User: What are the sequences?

Model: The target is PTS sugar transporter subunit IIA from an uncultured Oscillibacter species: MTELFVLEGKAADWKEALALTAGKLLEEGCVCEDFYDCCVKREQEYPTGLTESCPVAIPHTSSDHVKRQSICALRLEEPVAFRQIDDDEAEMQARFVLNLALLNDHEHIDIMMNLIHFLKDRKTVEEMEQADLDGLSELLRKNILLQ

The starting design is a 76-residue minibinder: SRRAIRRLYKFIKQEVEVFLAGFPKVVNEFFGDLDAAFDRYMALDDADEFTEVSLQLLQKLKGKVIPAEKEQEAAQ

Structure prediction before any mutation:
């Protein structure tokens, strides 16, 4: 079972956005103390910003920094620049940061498949932008966790 | 478009390479299949079909990873 935490807030840059999401996961006992630093290092090497039409970044790190499988979703009041997966010289403006803390590899594959479906459905992203936080939590459970 | 194909290919390859490094035989077979699909659908410029084939390959990969995970857990 994947625990989901949903936040809304502001960040000056992508590292501050990660500090908010990783800090929440640490506070809840879901991740190791080095999880934030590992996510930052991985984002620098393998950026996770999707596209301008899908304003989502999905920072994460390996499972050996995770205690319980979880996701912290942050809806940003102001967009924050992340580098894109397909061109790490290009930036995109993230409205959502989905900080993934995944324990095992078959569930990681499930999340990947669900994210691929999410990229295809522009309506879901539009609904996420308009929902209240309870509605956002429900949308993420349905589309990313299939619950 | 070809950009959508390249984006999805890069995403899948980076994630599988990093997160499934412990299953090299399964991963190498998957990369062979993914690379072939990438080449084919880049030539055809068919992002929808590449997406569908990629999901099929990921489902097949999951089916091979589950038993390998159980073997690793039992050995610990």
């Amino acid at each position: 079972m994947t625990e989901l935490f949903v936040l809304e807030g502001k960040a000056a840059d992508w590292k501050e956005a990660l500090a908010l999401t990783a800090g929440k996961l640490l506070e809840e006992g879901c991740v190791c103390e080095d999880f934030y630093d590992c996510c930052v290092k991985r984002e620098q090497e393998y950026p996770t910003g999707l596209t301008e039409s899908c304003p989502v970044a999905i920072p994460h790190t390996s499972s050996d920094h995770v205690k319980r499988q979880s996701i912290c979703a942050l809806r940003l009041e102001e967009p924050v620049a992340f580098r894109q997966i397909d061109d790490d010289e290009a930036e995109m403006q993230a409205r959502f940061v989905l900080n993934l803390a995944l324990l095992n590899d078959h569930e990681h594959i499930d999340i990947m498949m669900n994210l691929i479906h999410f990229l295809k459905d522009r309506k879901t992203v539009e609904e996420m932008e308009q929902a209240d936080l309870d509605g956002l939590s429900e949308l993420l459970r349905k589309n990313i966790l299939l619950q | 478009s070809r950009r959508a194909i390249r984006r999805l290919y890069k995403f899948i390859k980076q994630e599988v390479e990093v997160f499934l490094a412990g299953f090299p035989k399964v991963v190498n077979e998957f990369f062979g299949d993914l690379d072939a699909a990438f080449d084919r659908y880049m030539a055809l410029d068919d992002a929808d079909e590449f997406t569908e084939v990629s999901l099929q390959l990921l489902q097949k990969l999951k089916g091979k990873v589950i038993p390998a995970e159980k073997e690793q857990e039992a050995a610990q």

All structures and binding effects here are predictions, not experimental findings.

User: Where does the binder sit?

Model: Its first and third helices lie against a target helix bearing Ile109, Met112, Met113 and Ile116. The first also reaches the target's Arg42, His60, Ile85 and Asp86.

User: What happens with E15N+P67A?

Model: This round is predicted to stabilize the complex and becomes the running best. In the first helix, Glu15 had a salt bridge to target Arg42 and hydrogen bonds to His60 and His108; Asn15 keeps only the packing against Met112. Burying a charge there may cost more than those bonds repay, though P67A, which makes no lasting contact, could contribute.

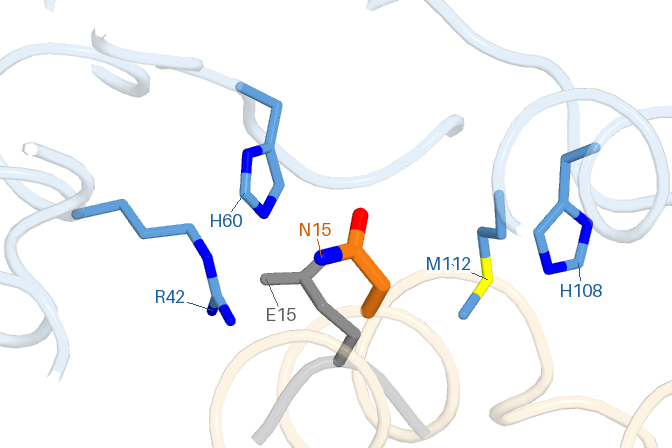
E15N near target Arg42, His60, His108 and Met112, with the old side chain gray, the new one orange and target residues blue. Only one of the repeated predictions is pictured each time, with dashes for its possible hydrogen bonds; the description keeps to bonds found in a majority of the models.

User: And V18E?

Model: It is predicted to destabilize the complex. Val18 rests against target Arg42 and Ser62; glutamate loses Ser62 but bonds to Arg42 and His60. Stripping water from the carboxylate may outweigh those gains.

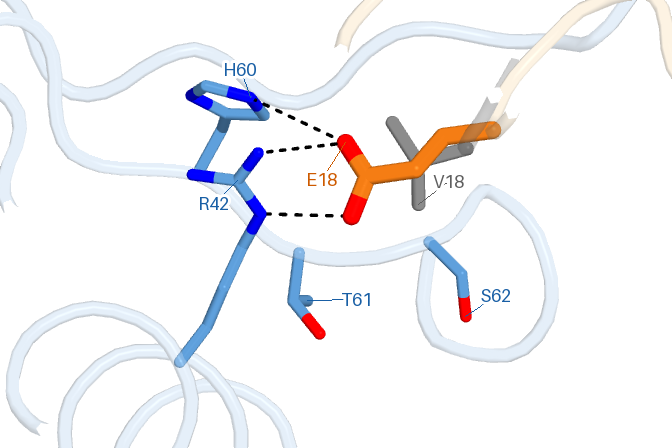
V18E beside target Arg42, His60 and Ser62.

User: What about K10A+N15L?

Model: Predicted stability stays about level, so neither edit is kept. Leu15 extends beyond target Met112 to Ile58, His60 and Leu100, while Ala10 retains Ile85 but loses Asp86. A gain and a loss might cancel.

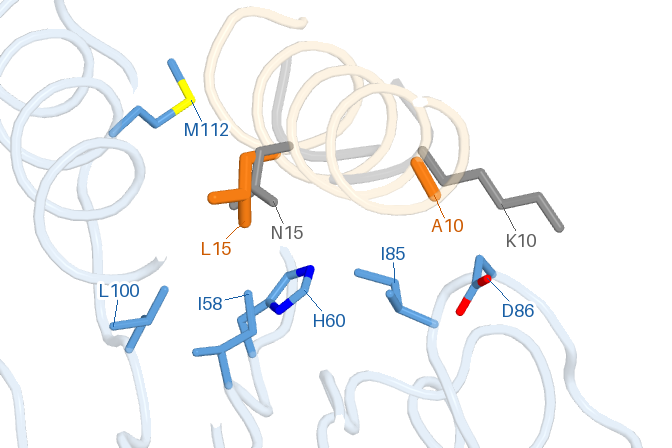
K10A+N15L among target Ile58, His60, Ile85, Asp86, Leu100 and Met112.

User: And K10A+N15L+A68V?

Model: The complex is predicted to be about as stable as the running best. Leu15 again adds target Ile58 and His60, Ala10 touches Ile85 and Asp86, and position 68 stays off the interface.

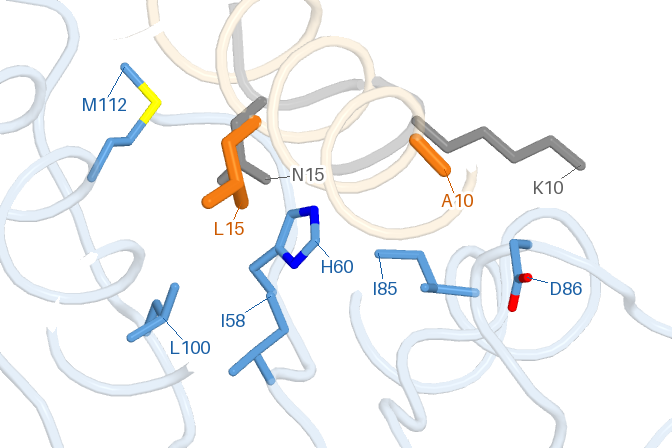
K10A+N15L near target Ile58, His60, Ile85, Asp86 and Met112.

User: How does R7A+L8I+F11I fare?

Model: The trio is predicted to destabilize the complex. Ala7 forfeits a salt bridge to target Asp86. Ile11 trades phenylalanine's contacts with target Ile58, Met112, Leu115 and Ile116 for Leu50 and Leu119, while position 8 still meets Ile116. Either the lost bridge or the lost ring could be responsible.

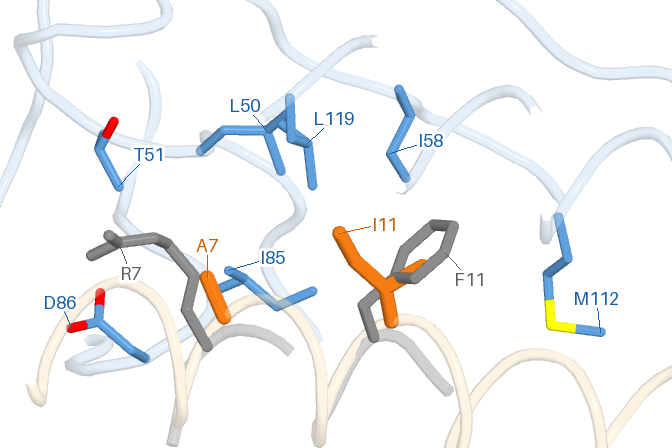
R7A and F11I with target Leu50, Ile58, Asp86, Met112 and Leu119.

User: What does A68V do alone?

Model: It leaves predicted stability essentially unchanged. Neither side chain at this third-helix position holds a contact with the target.

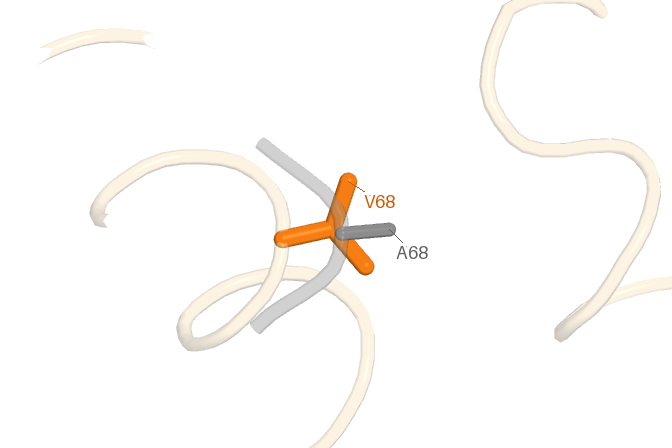
A68V, with no target residue close enough to show.

User: What about L20N+E69R?

Model: This pair is predicted to destabilize the complex greatly. In the binder's loop, Leu20 covered target His108 and Ile109; in its third helix, Glu69 hydrogen-bonded to target His106. Neither replacement keeps a lasting contact, so two attachments disappear together.

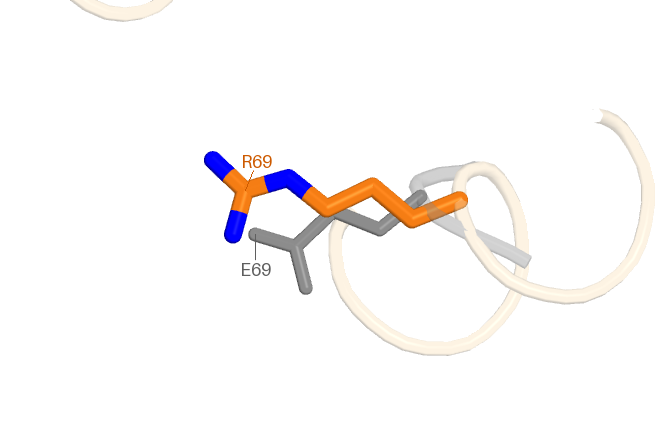
E69R, with the old binder overlaid on the new pose and no target residue close enough to show.

User: And F23S?

Model: The edit is predicted to stabilize the complex, giving a new running best. Phe23, in the loop, only grazed target Asn104, and serine makes no lasting contact. Elsewhere, binder Glu17 gains a salt bridge to target Arg42 and Arg6 meets Asp86, while Leu20 leaves Ile109. The benefit may come indirectly, from the binder settling differently.

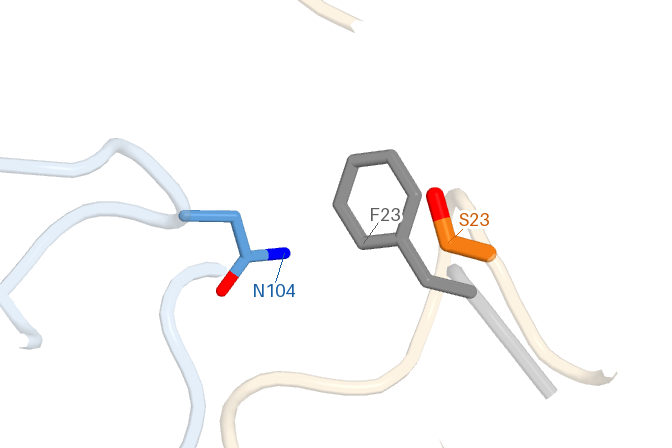
F23S near target Asn104.

User: What comes of A21P+E49K?

Model: Little change in stability is predicted, and the pair is dropped. Ala21 only brushed target Asn104, and neither new residue engages the target. Binder Asp48 gains a salt bridge to target Lys120 without evident benefit.

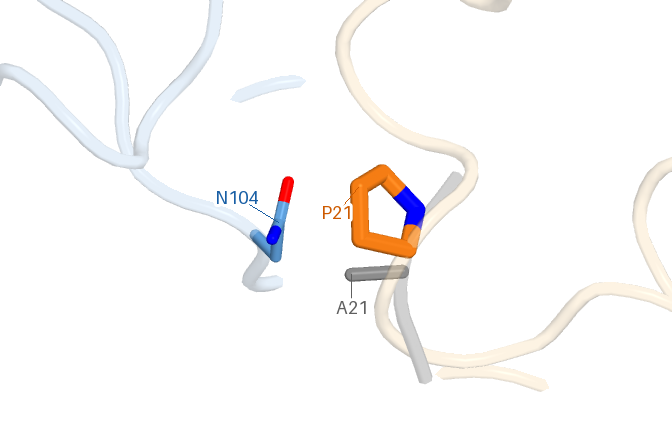
A21P near target Asn104.

User: And K10F+L58Y?

Model: Together they are predicted to destabilize the complex. Phe10 adds target Asp86 to its Ile85 contact, and Tyr58 spreads from target Ile109 and Met113 onto Met112 and Ile116. However, binder Ile12 and Val16 lose Met112, suggesting that the tyrosine crowds out existing packing.

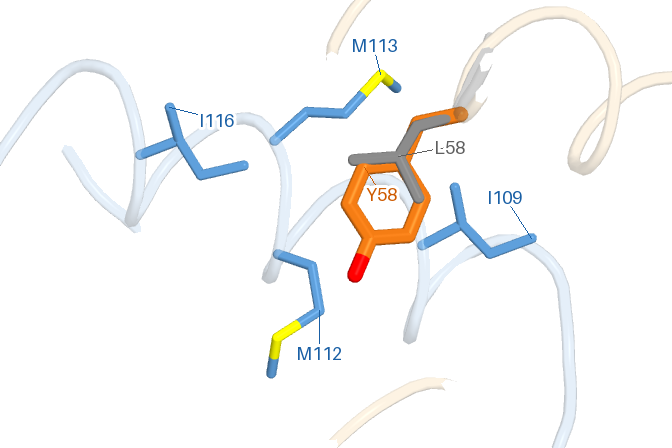
L58Y against target Ile109, Met112, Met113 and Ile116.

User: What about K10E+A21V?

Model: The predicted effect is roughly neutral. Glu10 lies against target Ile85 as lysine did, and Val21 still only skims Asn104. The charge at position 10 seems to matter little.

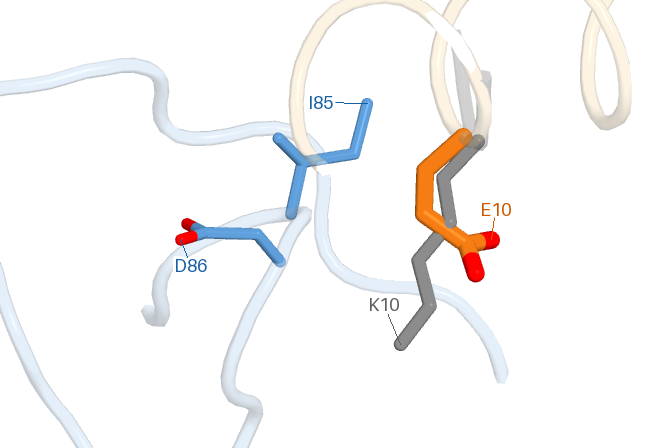
K10E beside target Ile85 and Asp86.

User: And A68V on this running best?

Model: Predicted stability hardly moves. Like alanine, valine stays clear of the target, and the edit is not kept.

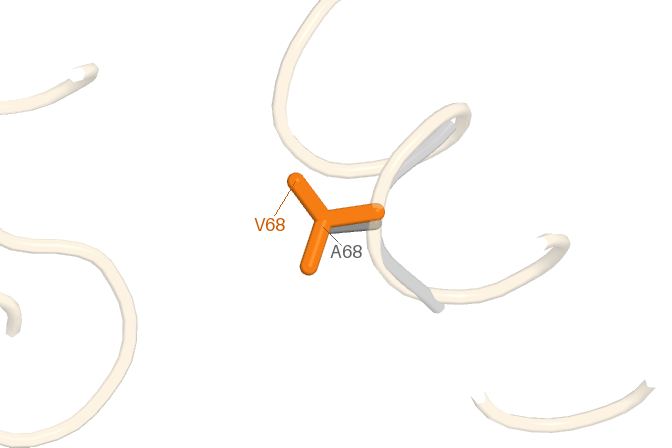
A68V, with no target residue within drawing range.

User: How about R3Q+K10E+F19Q?

Model: The combination is predicted to destabilize the complex. Gln3 loses arginine's hydrogen bond to target Gln84 and salt bridge to Asp86. Gln19 finds hydrogen bonds to target Thr61 and Asn104 but gives up the ring's contacts with Asp105 and Ile109. Glu10 keeps Ile85 and looked harmless earlier, making the other two edits likelier causes.

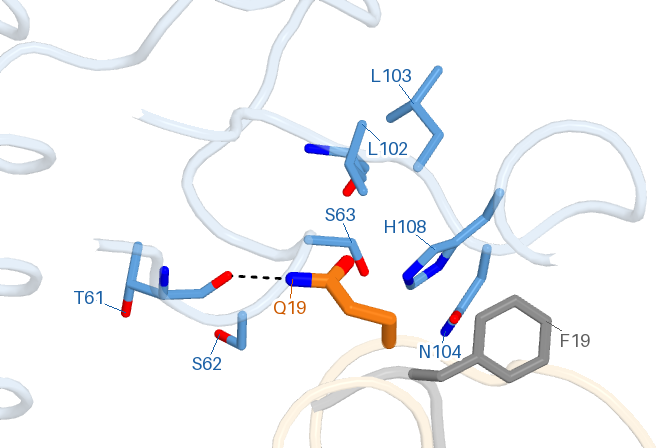
F19Q among target Thr61, Ser62, Leu102, Asn104 and His108.

User: And R6K+L61T?

Model: These edits are predicted to destabilize the complex. Arg6 leaned on target Asp86 and Leu61 on target Ile109; the smaller replacements scarcely reach either, which probably loosens both helices' hold.

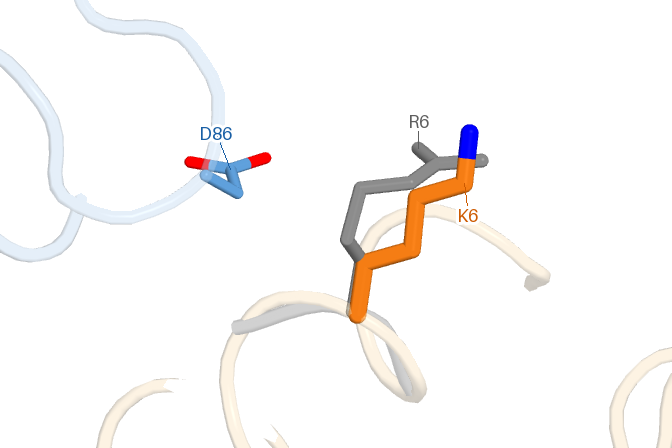
R6K near target Asp86.

User: What does N15L+L20N+A21P do?

Model: It is predicted to stabilize the complex and becomes the running best. Leu15 keeps target His60 and Met112, adds Leu100, and hydrogen-bonds through its backbone to His108. Leu20 had no lasting contact by now, whereas Asn20's backbone bonds to target Asn104; Pro21 remains peripheral. Each edit appeared earlier in a combination that brought no gain, so context seems important and none earns sole credit.

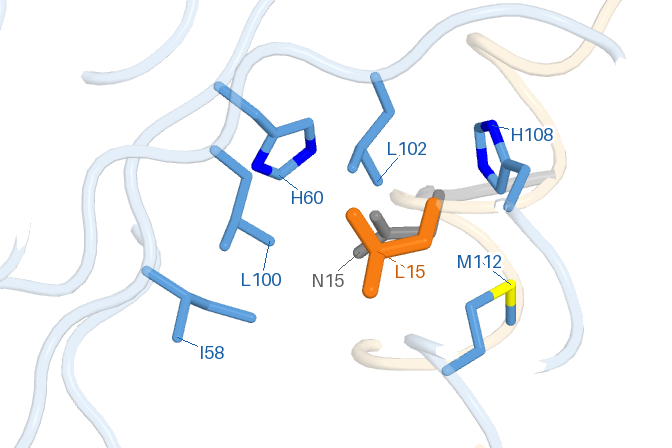
N15L among target His60, Leu100, His108 and Met112.

User: What about R3N+E17W?

Model: The pair is predicted to destabilize the complex. Asn3 loses the bonds to target Gln84 and Asp86, and Trp17 replaces a salt bridge to target Arg42 with a glancing touch. Both charge pairs are plausible contributors.

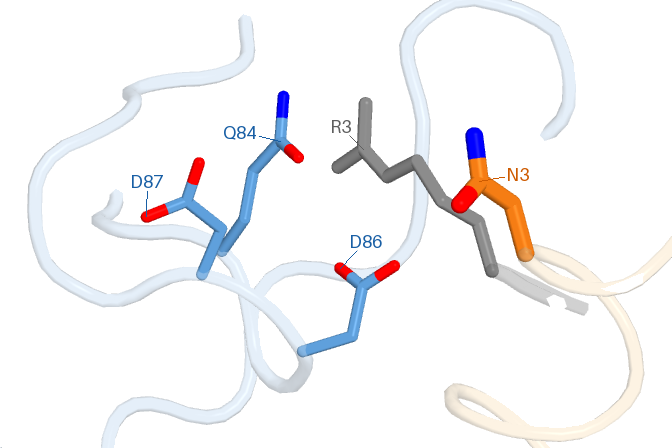
R3N near target Gln84 and Asp86.

User: And F11I+V18S+F19S?

Model: This round is predicted to destabilize the complex. Ile11 keeps target Ile58 but leaves Leu115 and Ile116 for Leu50 and Ile85. Ser18 gives up packing against target His60, Thr61 and Ser62, and Ser19 loses Ile109. New hydrogen bonds to target Ser63 and His108 apparently cannot replace that nonpolar coverage.

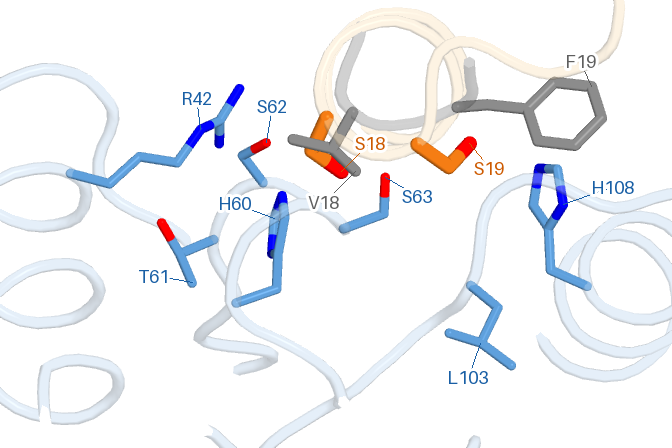
V18S+F19S near target His60, Thr61, Ser62, Ser63 and His108.

User: What happens with N20R+L61I?

Model: It is predicted to destabilize the complex severely. Arg20 loses the backbone bond to target Asn104, and Ile61 hardly reaches target Ile109. Binder Ile12, Leu15 and Glu17 also lose contacts, so the disturbance seems to spread along the first helix.

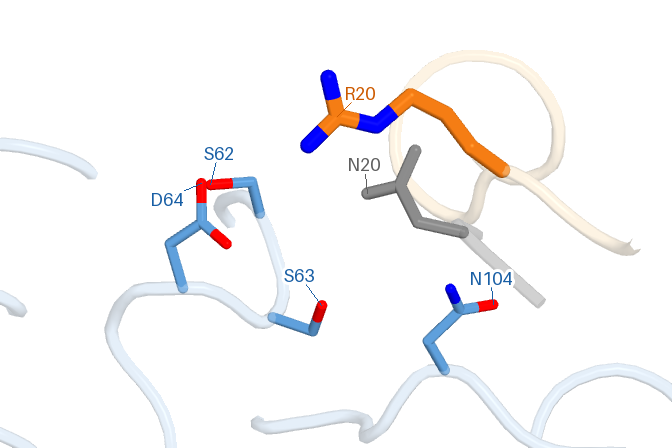
N20R near target Ser62, Ser63 and Asn104.

User: Which design comes out best?

Model: The one carrying E15L+L20N+A21P+F23S+P67A, predicted to form a far more stable complex than the start: SRRAIRRLYKFIKQLVEVFNPGSPKVVNEFFGDLDAAFDRYMALDDADEFTEVSLQLLQKLKGKVIAAEKEQEAAQ

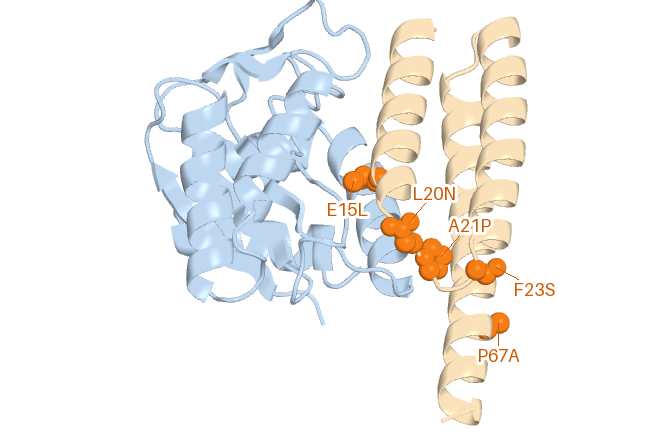
The final complex, with the target pale blue, the binder pale orange and side chains that differ from the start as orange spheres.

User: What does this target want from a binder?

Model: The predictions favor a nonpolar center, though most evidence comes from combined edits. Binder Phe11, Ile12, Leu55, Leu58 and Leu61 cover the target's Ile109, Met112, Met113 and Ile116. Uncharged Leu15 and Val18 sit by target His60, with Phe19 against His108 and Ile109.

Around that center, they favor matched polar partners: binder Arg3, Arg6 and Arg7 by target Asp86, Glu17 by Arg42, Glu69 by His106, and Asn20's backbone by Asn104. Binder position 23 does better with serine than phenylalanine, while 10 and 68 appear tolerant.

Designs fare worse with glutamate at 18, and with combinations that shrink the rings at 11 or 19, enlarge 58, replace Leu61 or remove those polar partners. An added salt bridge or extra contact does not by itself improve predicted binding.